# Fitting an antibody Fv to a winged helix-turn-helix protein

The target is a winged helix-turn-helix domain-containing protein, and the sequence used here may be just one domain of it.

Target sequence: MEFIKPRRKITYKERIQQIGELLNKYGEVSQIDLFKKWQITPHYIRTLLLYAKQVYTYAEYDEENGVLYIPERKQKGEASNE

Starting Fv: VH: QVQLKESGPGLVAPSQSLSITCTVSGFSLTTYSVNWVRQPPGKGLEWLGMIRKKGKEYYNSALKSRLSISKDNSKSQVFLKMNSLHTDDTARYYCARNVNLLLDYWGQGTTLTVSS VL: DIQMTQSPASLSASVGETVTITCRASGNIDYYLAWYQQKQGKSPQLLVYYGTALKDGVPSRFSGSGSGTQYSLKINSLQPEDFGSYYCQHLDKRTATFGGGTKLEIK

The site combines a helical face (Q31, I32, F35, K36, P42, H43) with an acidic strand and loop running from D62 to N65. N81 and E82 lie at its edge. Binder residues are marked VH or VL, and unmarked residues are the target's. Numbering is sequential along each chain and follows no antibody scheme.

All structures and outcomes here are model predictions, not experimental measurements. Each variant is built on the running best and compared with it.

## The acidic loop and the helical face

The first variant, VH R52S with VL D30L, comes out far behind in the prediction. In the starting design, VH R52 forms a salt bridge with E64 and a hydrogen bond with N65, while VL D30 pairs with K36. Neither replacement is charged, and the model cannot place the variant reliably. Losing either charge pair could be responsible.

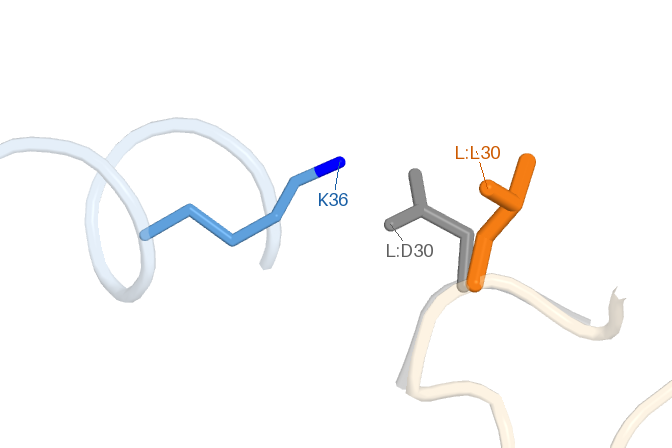
VL D30L beside K36, laid onto the earlier design's pose, with the old side chain gray, the new one orange and target residues blue. In every panel, a dashed line is a polar contact in that particular model; the description keeps to bonds found in a majority of the models.

VL Y49F with VL Y50N is predicted to impair binding severely. The framework residue VL Y49 rests on P42. VL Y50, in CDR-L2, hydrogen-bonds to Q31 and lies against Q31, I32, F35 and P42. The variant's pose is uncertain, but asparagine is probably too small and polar to cover this largely nonpolar patch.

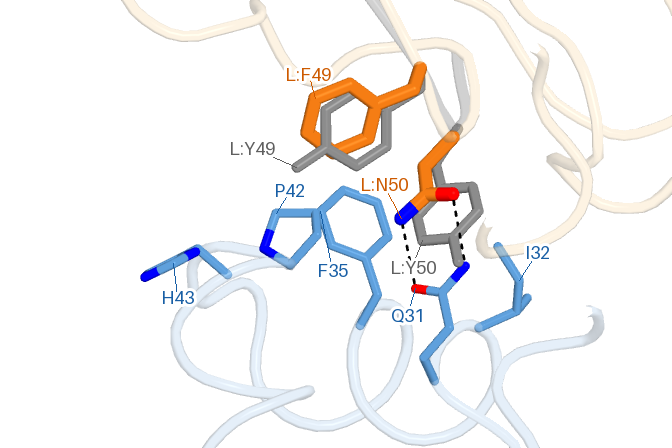
VL Y50N and VL Y49F with Q31, I32, F35, P42 and H43.

For VH N100D with VL A53Q, the predicted effect is negative. VH N100, in CDR-H3, hydrogen-bonds to Q31 and to the backbone of E63, E64 and G66, while VL A53 sits against F35 and P42. No dependable pose emerges. Aspartate may be repelled by the acidic loop, or glutamine may crowd the nonpolar patch.

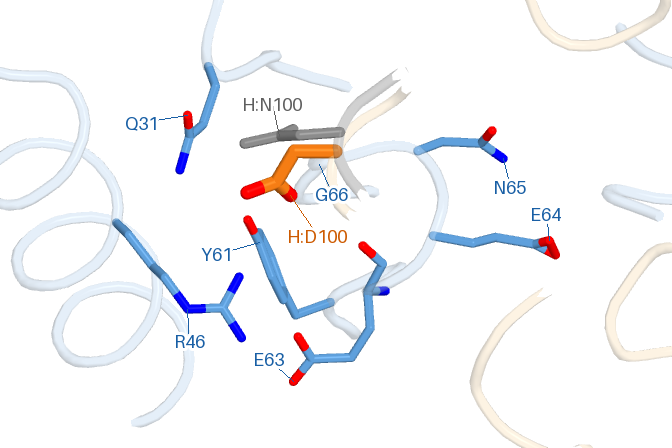
VH N100D with Q31, E63, E64, N65 and G66.

## CDR-H1 and CDR-H3 around E63 and E64

VH S33G with VH V99A comes out far ahead in the prediction. VH S33 touched and hydrogen-bonded to E64, and glycine now bonds to it through the backbone. Position VH 99 only grazes E63 and E64, before and after. Elsewhere, VH L101 gains a backbone bond with E64 and contact with N65, VH K54 reaches E82, and VH N100 loses its bond to G66. Smaller side chains may let the loops settle closer. Both mutations enter the running best.

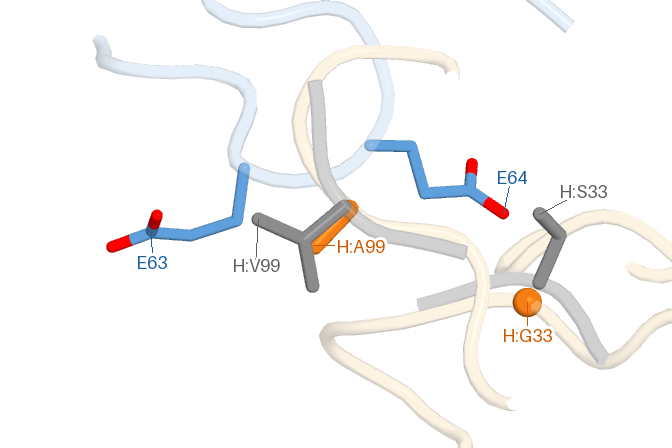
VH S33G and VH V99A with E63 and E64.

The variant carrying VH Y32N and VL D30E is much less likely to bind, by the model. VH Y32 lay against E63, and VL D30 formed the salt bridge to K36. The new pose is unresolved. Glutamate keeps the charge, so its extra length or the missing tyrosine ring may be at fault.

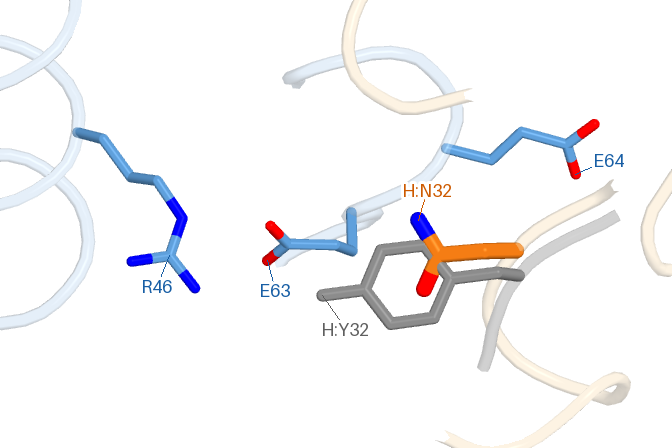
VH Y32N with R46, E63 and E64.

## The light-chain rim and neighboring heavy-chain loops

VL A53S with VL K93L is predicted to be very damaging. Serine keeps alanine's contacts with F35 and P42, but leucine scarcely reaches N65, which the CDR-L3 lysine lay against. VL Y31 gains contact with I32, and VH R52 leaves E82. Plausible costs are a hydroxyl on a nonpolar surface and a lost positive charge near an acidic loop.

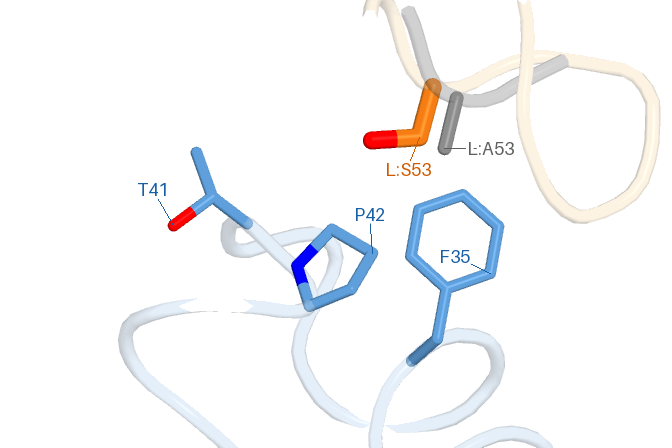
VL A53S with F35, T41 and P42.

VH N100S with VL K93R is predicted to improve binding. Serine preserves the hydrogen bond to Q31 and the backbone bonds with E63 and E64, and arginine stays against N65. VH R52 again loses contact with E82. These contacts do not explain the gain, though both mutations conserve the original chemistry. Both are carried forward.

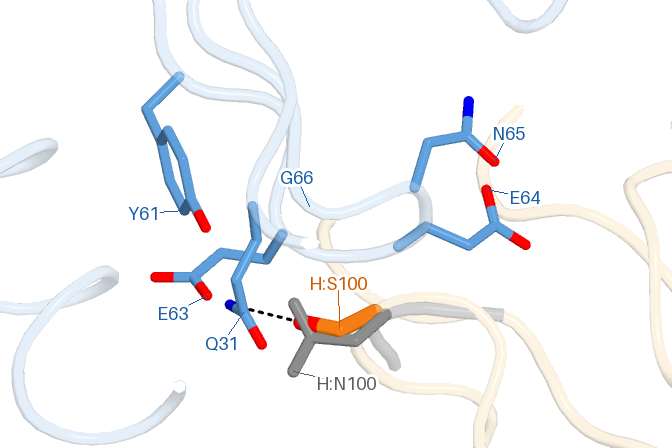
VH N100S with Q31, E63, E64, N65 and G66.

Together, VH K56T, VH N98M, VL Y31N and VL Y32R are predicted to be advantageous. VH T56 brushes N81, where lysine had no steady contact. VH M98 takes over the contact with E64, and VL R32 the one with I32. VL N31 largely gives up tyrosine's hold on I32 and K36. No single mutation can be credited, and all four join the running best.

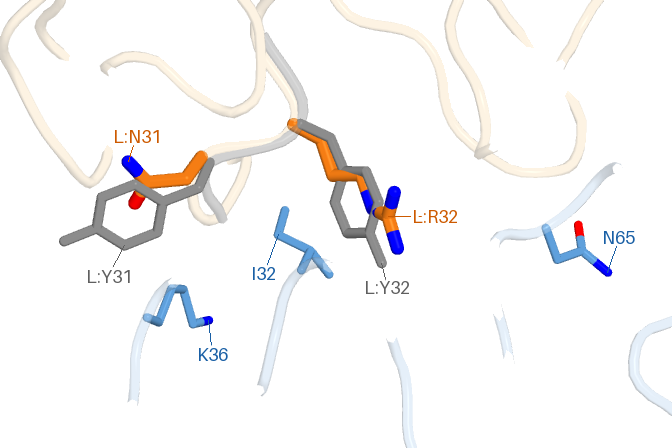
VL Y31N and VL Y32R with I32, K36 and N65.

VH G33S with VH G55T comes out behind in the prediction. The restored serine keeps the backbone bond to E64, but VH M98 loses contact with that glutamate. Position VH 55 has no steady target contact in either form. Serine may crowd the space around E64, or threonine may strain CDR-H2, since glycine allows backbone angles that other residues resist.

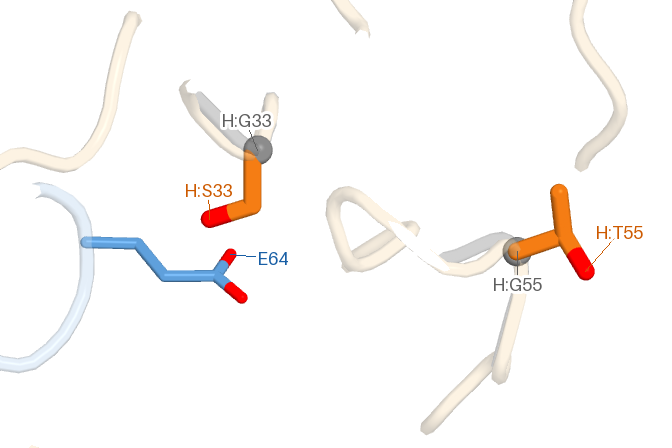
VH G33S and VH G55T with E64.

## CDR-L2 and the patch around F35 and P42

Combining VH T56H, VH S100Y, VL Y50R and VL A53V has a strongly negative predicted effect. VH T56 was peripheral, but VH S100 and VL Y50 both bonded to Q31, and VL Y50 and VL A53 covered F35 and P42. The model finds no convincing arrangement. Bulk in CDR-H3 and charge on the nonpolar patch are both suspects.

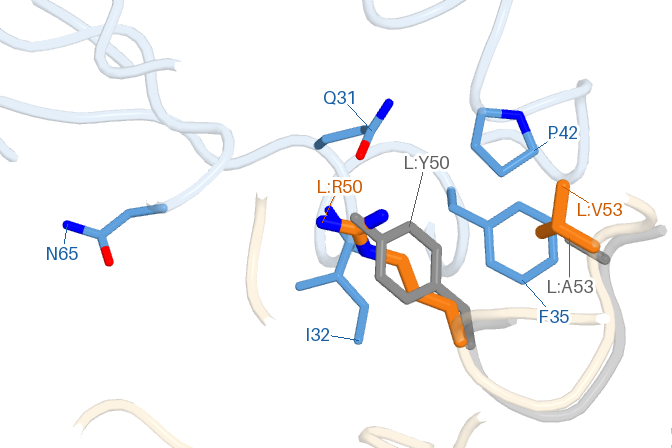
VL Y50R and VL A53V, laid onto the earlier design's pose, with Q31, I32, F35 and P42.

VL Y50L with VL A53V also falls far behind in the prediction. Leucine still meets I32, F35 and P42, and valine still meets F35 and P42, but the tyrosine's contact and hydrogen bond with Q31 disappear. This suggests that nonpolar coverage alone is insufficient, although valine's bulk may contribute.

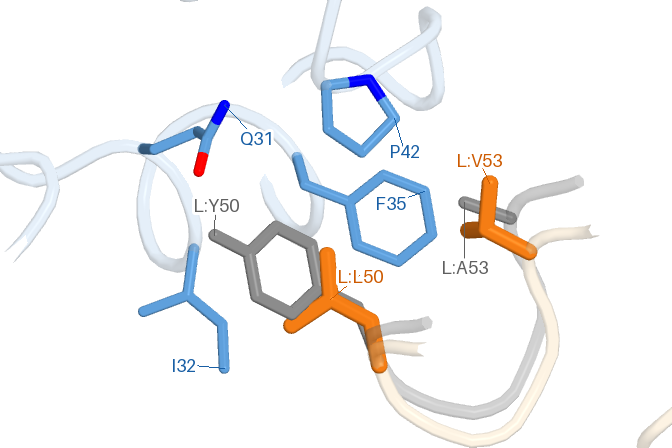
VL Y50L and VL A53V with Q31, I32, F35 and P42.

## Contacts from K36 across to N65

With VL R32W and VL R93Y, the Fv is far less likely to bind, by the model. Tryptophan keeps the contact with I32, and VL D30 gains a backbone hydrogen bond to K36. Tyrosine, however, only skims N65. This echoes VL K93L and suggests that VL 93 suits a long, positive side chain, though both arginines are lost here.

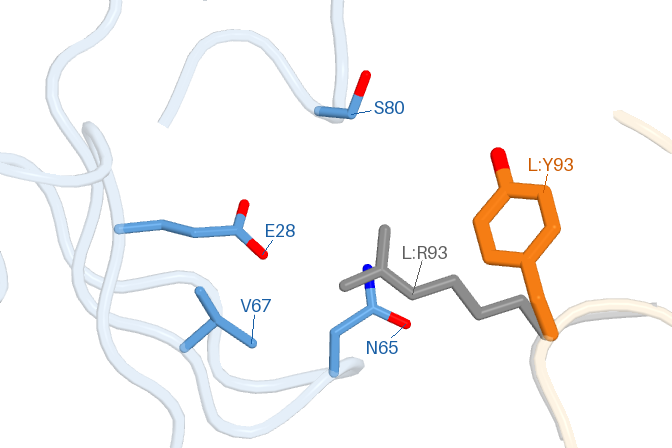
VL R93Y with E28, N65 and V67.

VH G33S, VH K53S, VH A99I and VL D30L are predicted to impair binding greatly. VH K53 formed a salt bridge with D62 and held E64 through side-chain contact and a backbone bond. The variant removes that charge and the one facing K36, and enlarges both small residues near E64. Without a trustworthy pose, these possible causes cannot be separated.

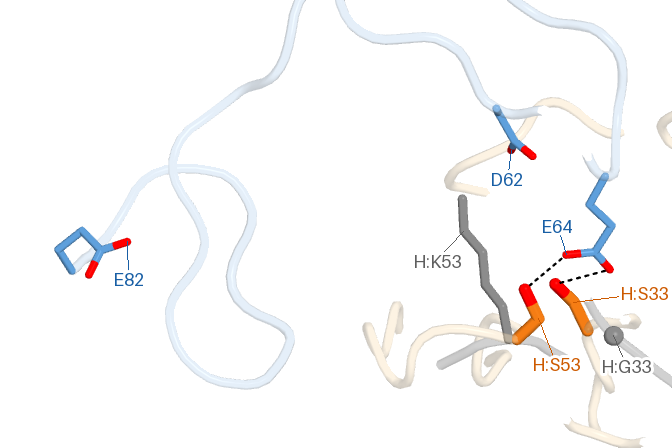
VH K53S and VH G33S with D62, E64 and E82.

The predicted effect of VH T31V, VH L101G, VL Y49W and VL Y50S is strongly negative. VH V31 stays against E63. VH G101 keeps its backbone bond with E64 but leaves N65, and VH R52 loses its bond to N65 too. VL W49 adds Q31 to its contact with P42, whereas VL S50 retains only F35. The interface apparently thins on both sides.

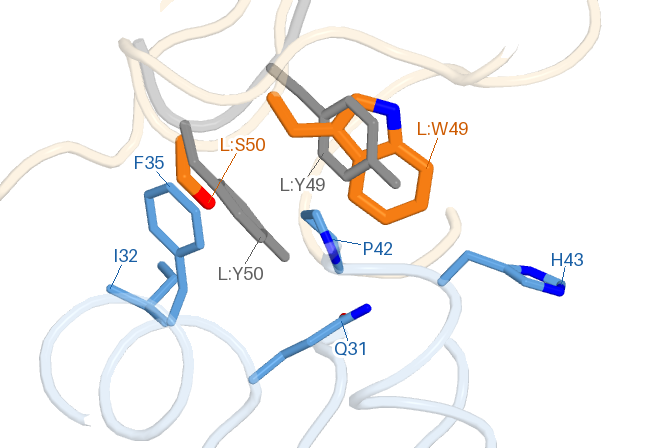
VL Y50S and VL Y49W with Q31, I32, F35, P42 and H43.

A variant with VH G33S, VH S100N, VL N31L and VL A53S is predicted to be highly damaging. VH S33 adds a hydrogen bond to E64, yet VH M98 again loses contact there. VH N100 and VL S53 keep their predecessors' contacts. VL L31 and VL D30 press against K36, but VL R32 also comes close to it, which may cause repulsion. Extra contacts need not mean a better prediction.

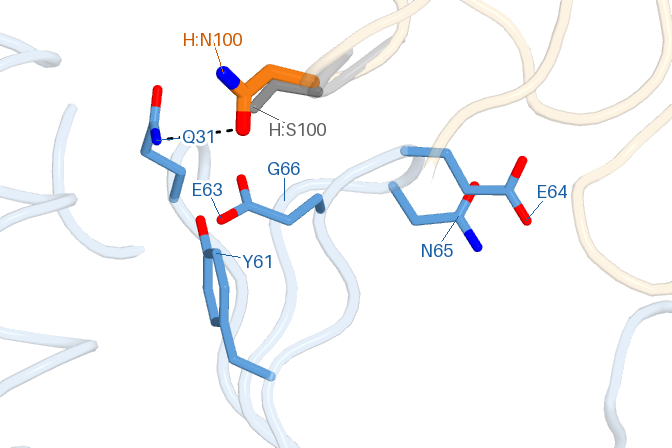
VH S100N with Q31, E63, E64, N65 and G66.

## The helical face at I32, H43 and Q31

VL R32L with VL D56G is predicted to be tolerated, with essentially no change. Leucine replaces arginine against I32, and glycine gives up aspartate's contact with H43. Unless the effects cancel, neither that charge at VL 32 nor the H43 contact seems essential. The running best is unchanged.

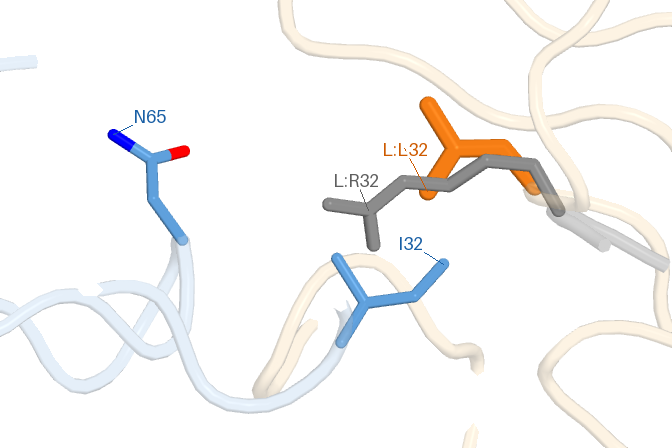
VL R32L with I32 and N65.

VH S100H with VL Y50R comes out far behind in the prediction. Both original residues hydrogen-bonded to Q31, and the variant cannot be placed with confidence. Histidine may be too large beside the target's loop, and arginine is probably a poor substitute for a ring against I32, F35 and P42.

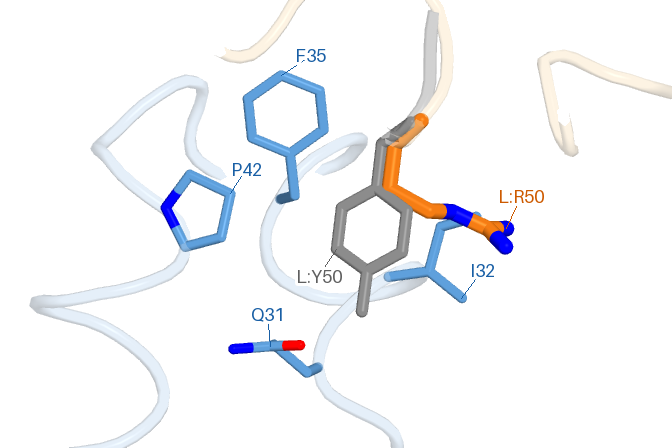
VL Y50R, laid onto the earlier design's pose, with Q31, I32, F35 and P42.

## The whole interface

The best design overall carries VH S33G, K56T, N98M, V99A and N100S, with VL Y31N, Y32R and K93R. It comes out far ahead of the start in the prediction, with a confidently modelled interface.

Final Fv: VH: QVQLKESGPGLVAPSQSLSITCTVSGFSLTTYGVNWVRQPPGKGLEWLGMIRKKGTEYYNSALKSRLSISKDNSKSQVFLKMNSLHTDDTARYYCARMASLLLDYWGQGTTLTVSS VL: DIQMTQSPASLSASVGETVTITCRASGNIDNRLAWYQQKQGKSPQLLVYYGTALKDGVPSRFSGSGSGTQYSLKINSLQPEDFGSYYCQHLDRRTATFGGGTKLEIK

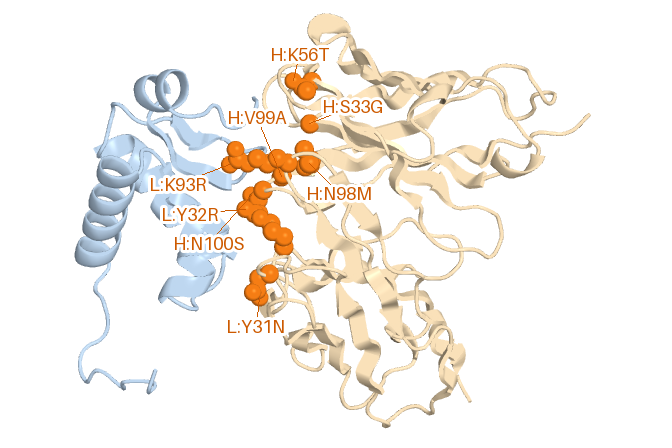
The final complex, with the target pale blue, the binder pale orange and side chains that differ from the start as orange spheres.

Every variant changed several residues, so the preferences at each position are inferences. Around the acidic loop, the predictions favor positive side chains: VH R52 for E64, VH K53 for D62, and arginine or lysine at VL 93 beside N65. They also favor small residues at VH 33 and VH 99, a small polar one at VH 100, and the backbone bonds from VH S100 and VH L101. VH Y32 supplies a ring against E63.

On the helical face, the predictions favor VL Y50, which both covers the nonpolar patch and bonds to Q31, with a compact VL A53 beside it and VL D30 opposite K36. VL 32 and VL 56 appear more permissive. They argue against replacing VL Y50, removing the salt bridges, putting bulk or negative charge at VH 100, or placing an uncharged, hydrophobic side chain at VL 93.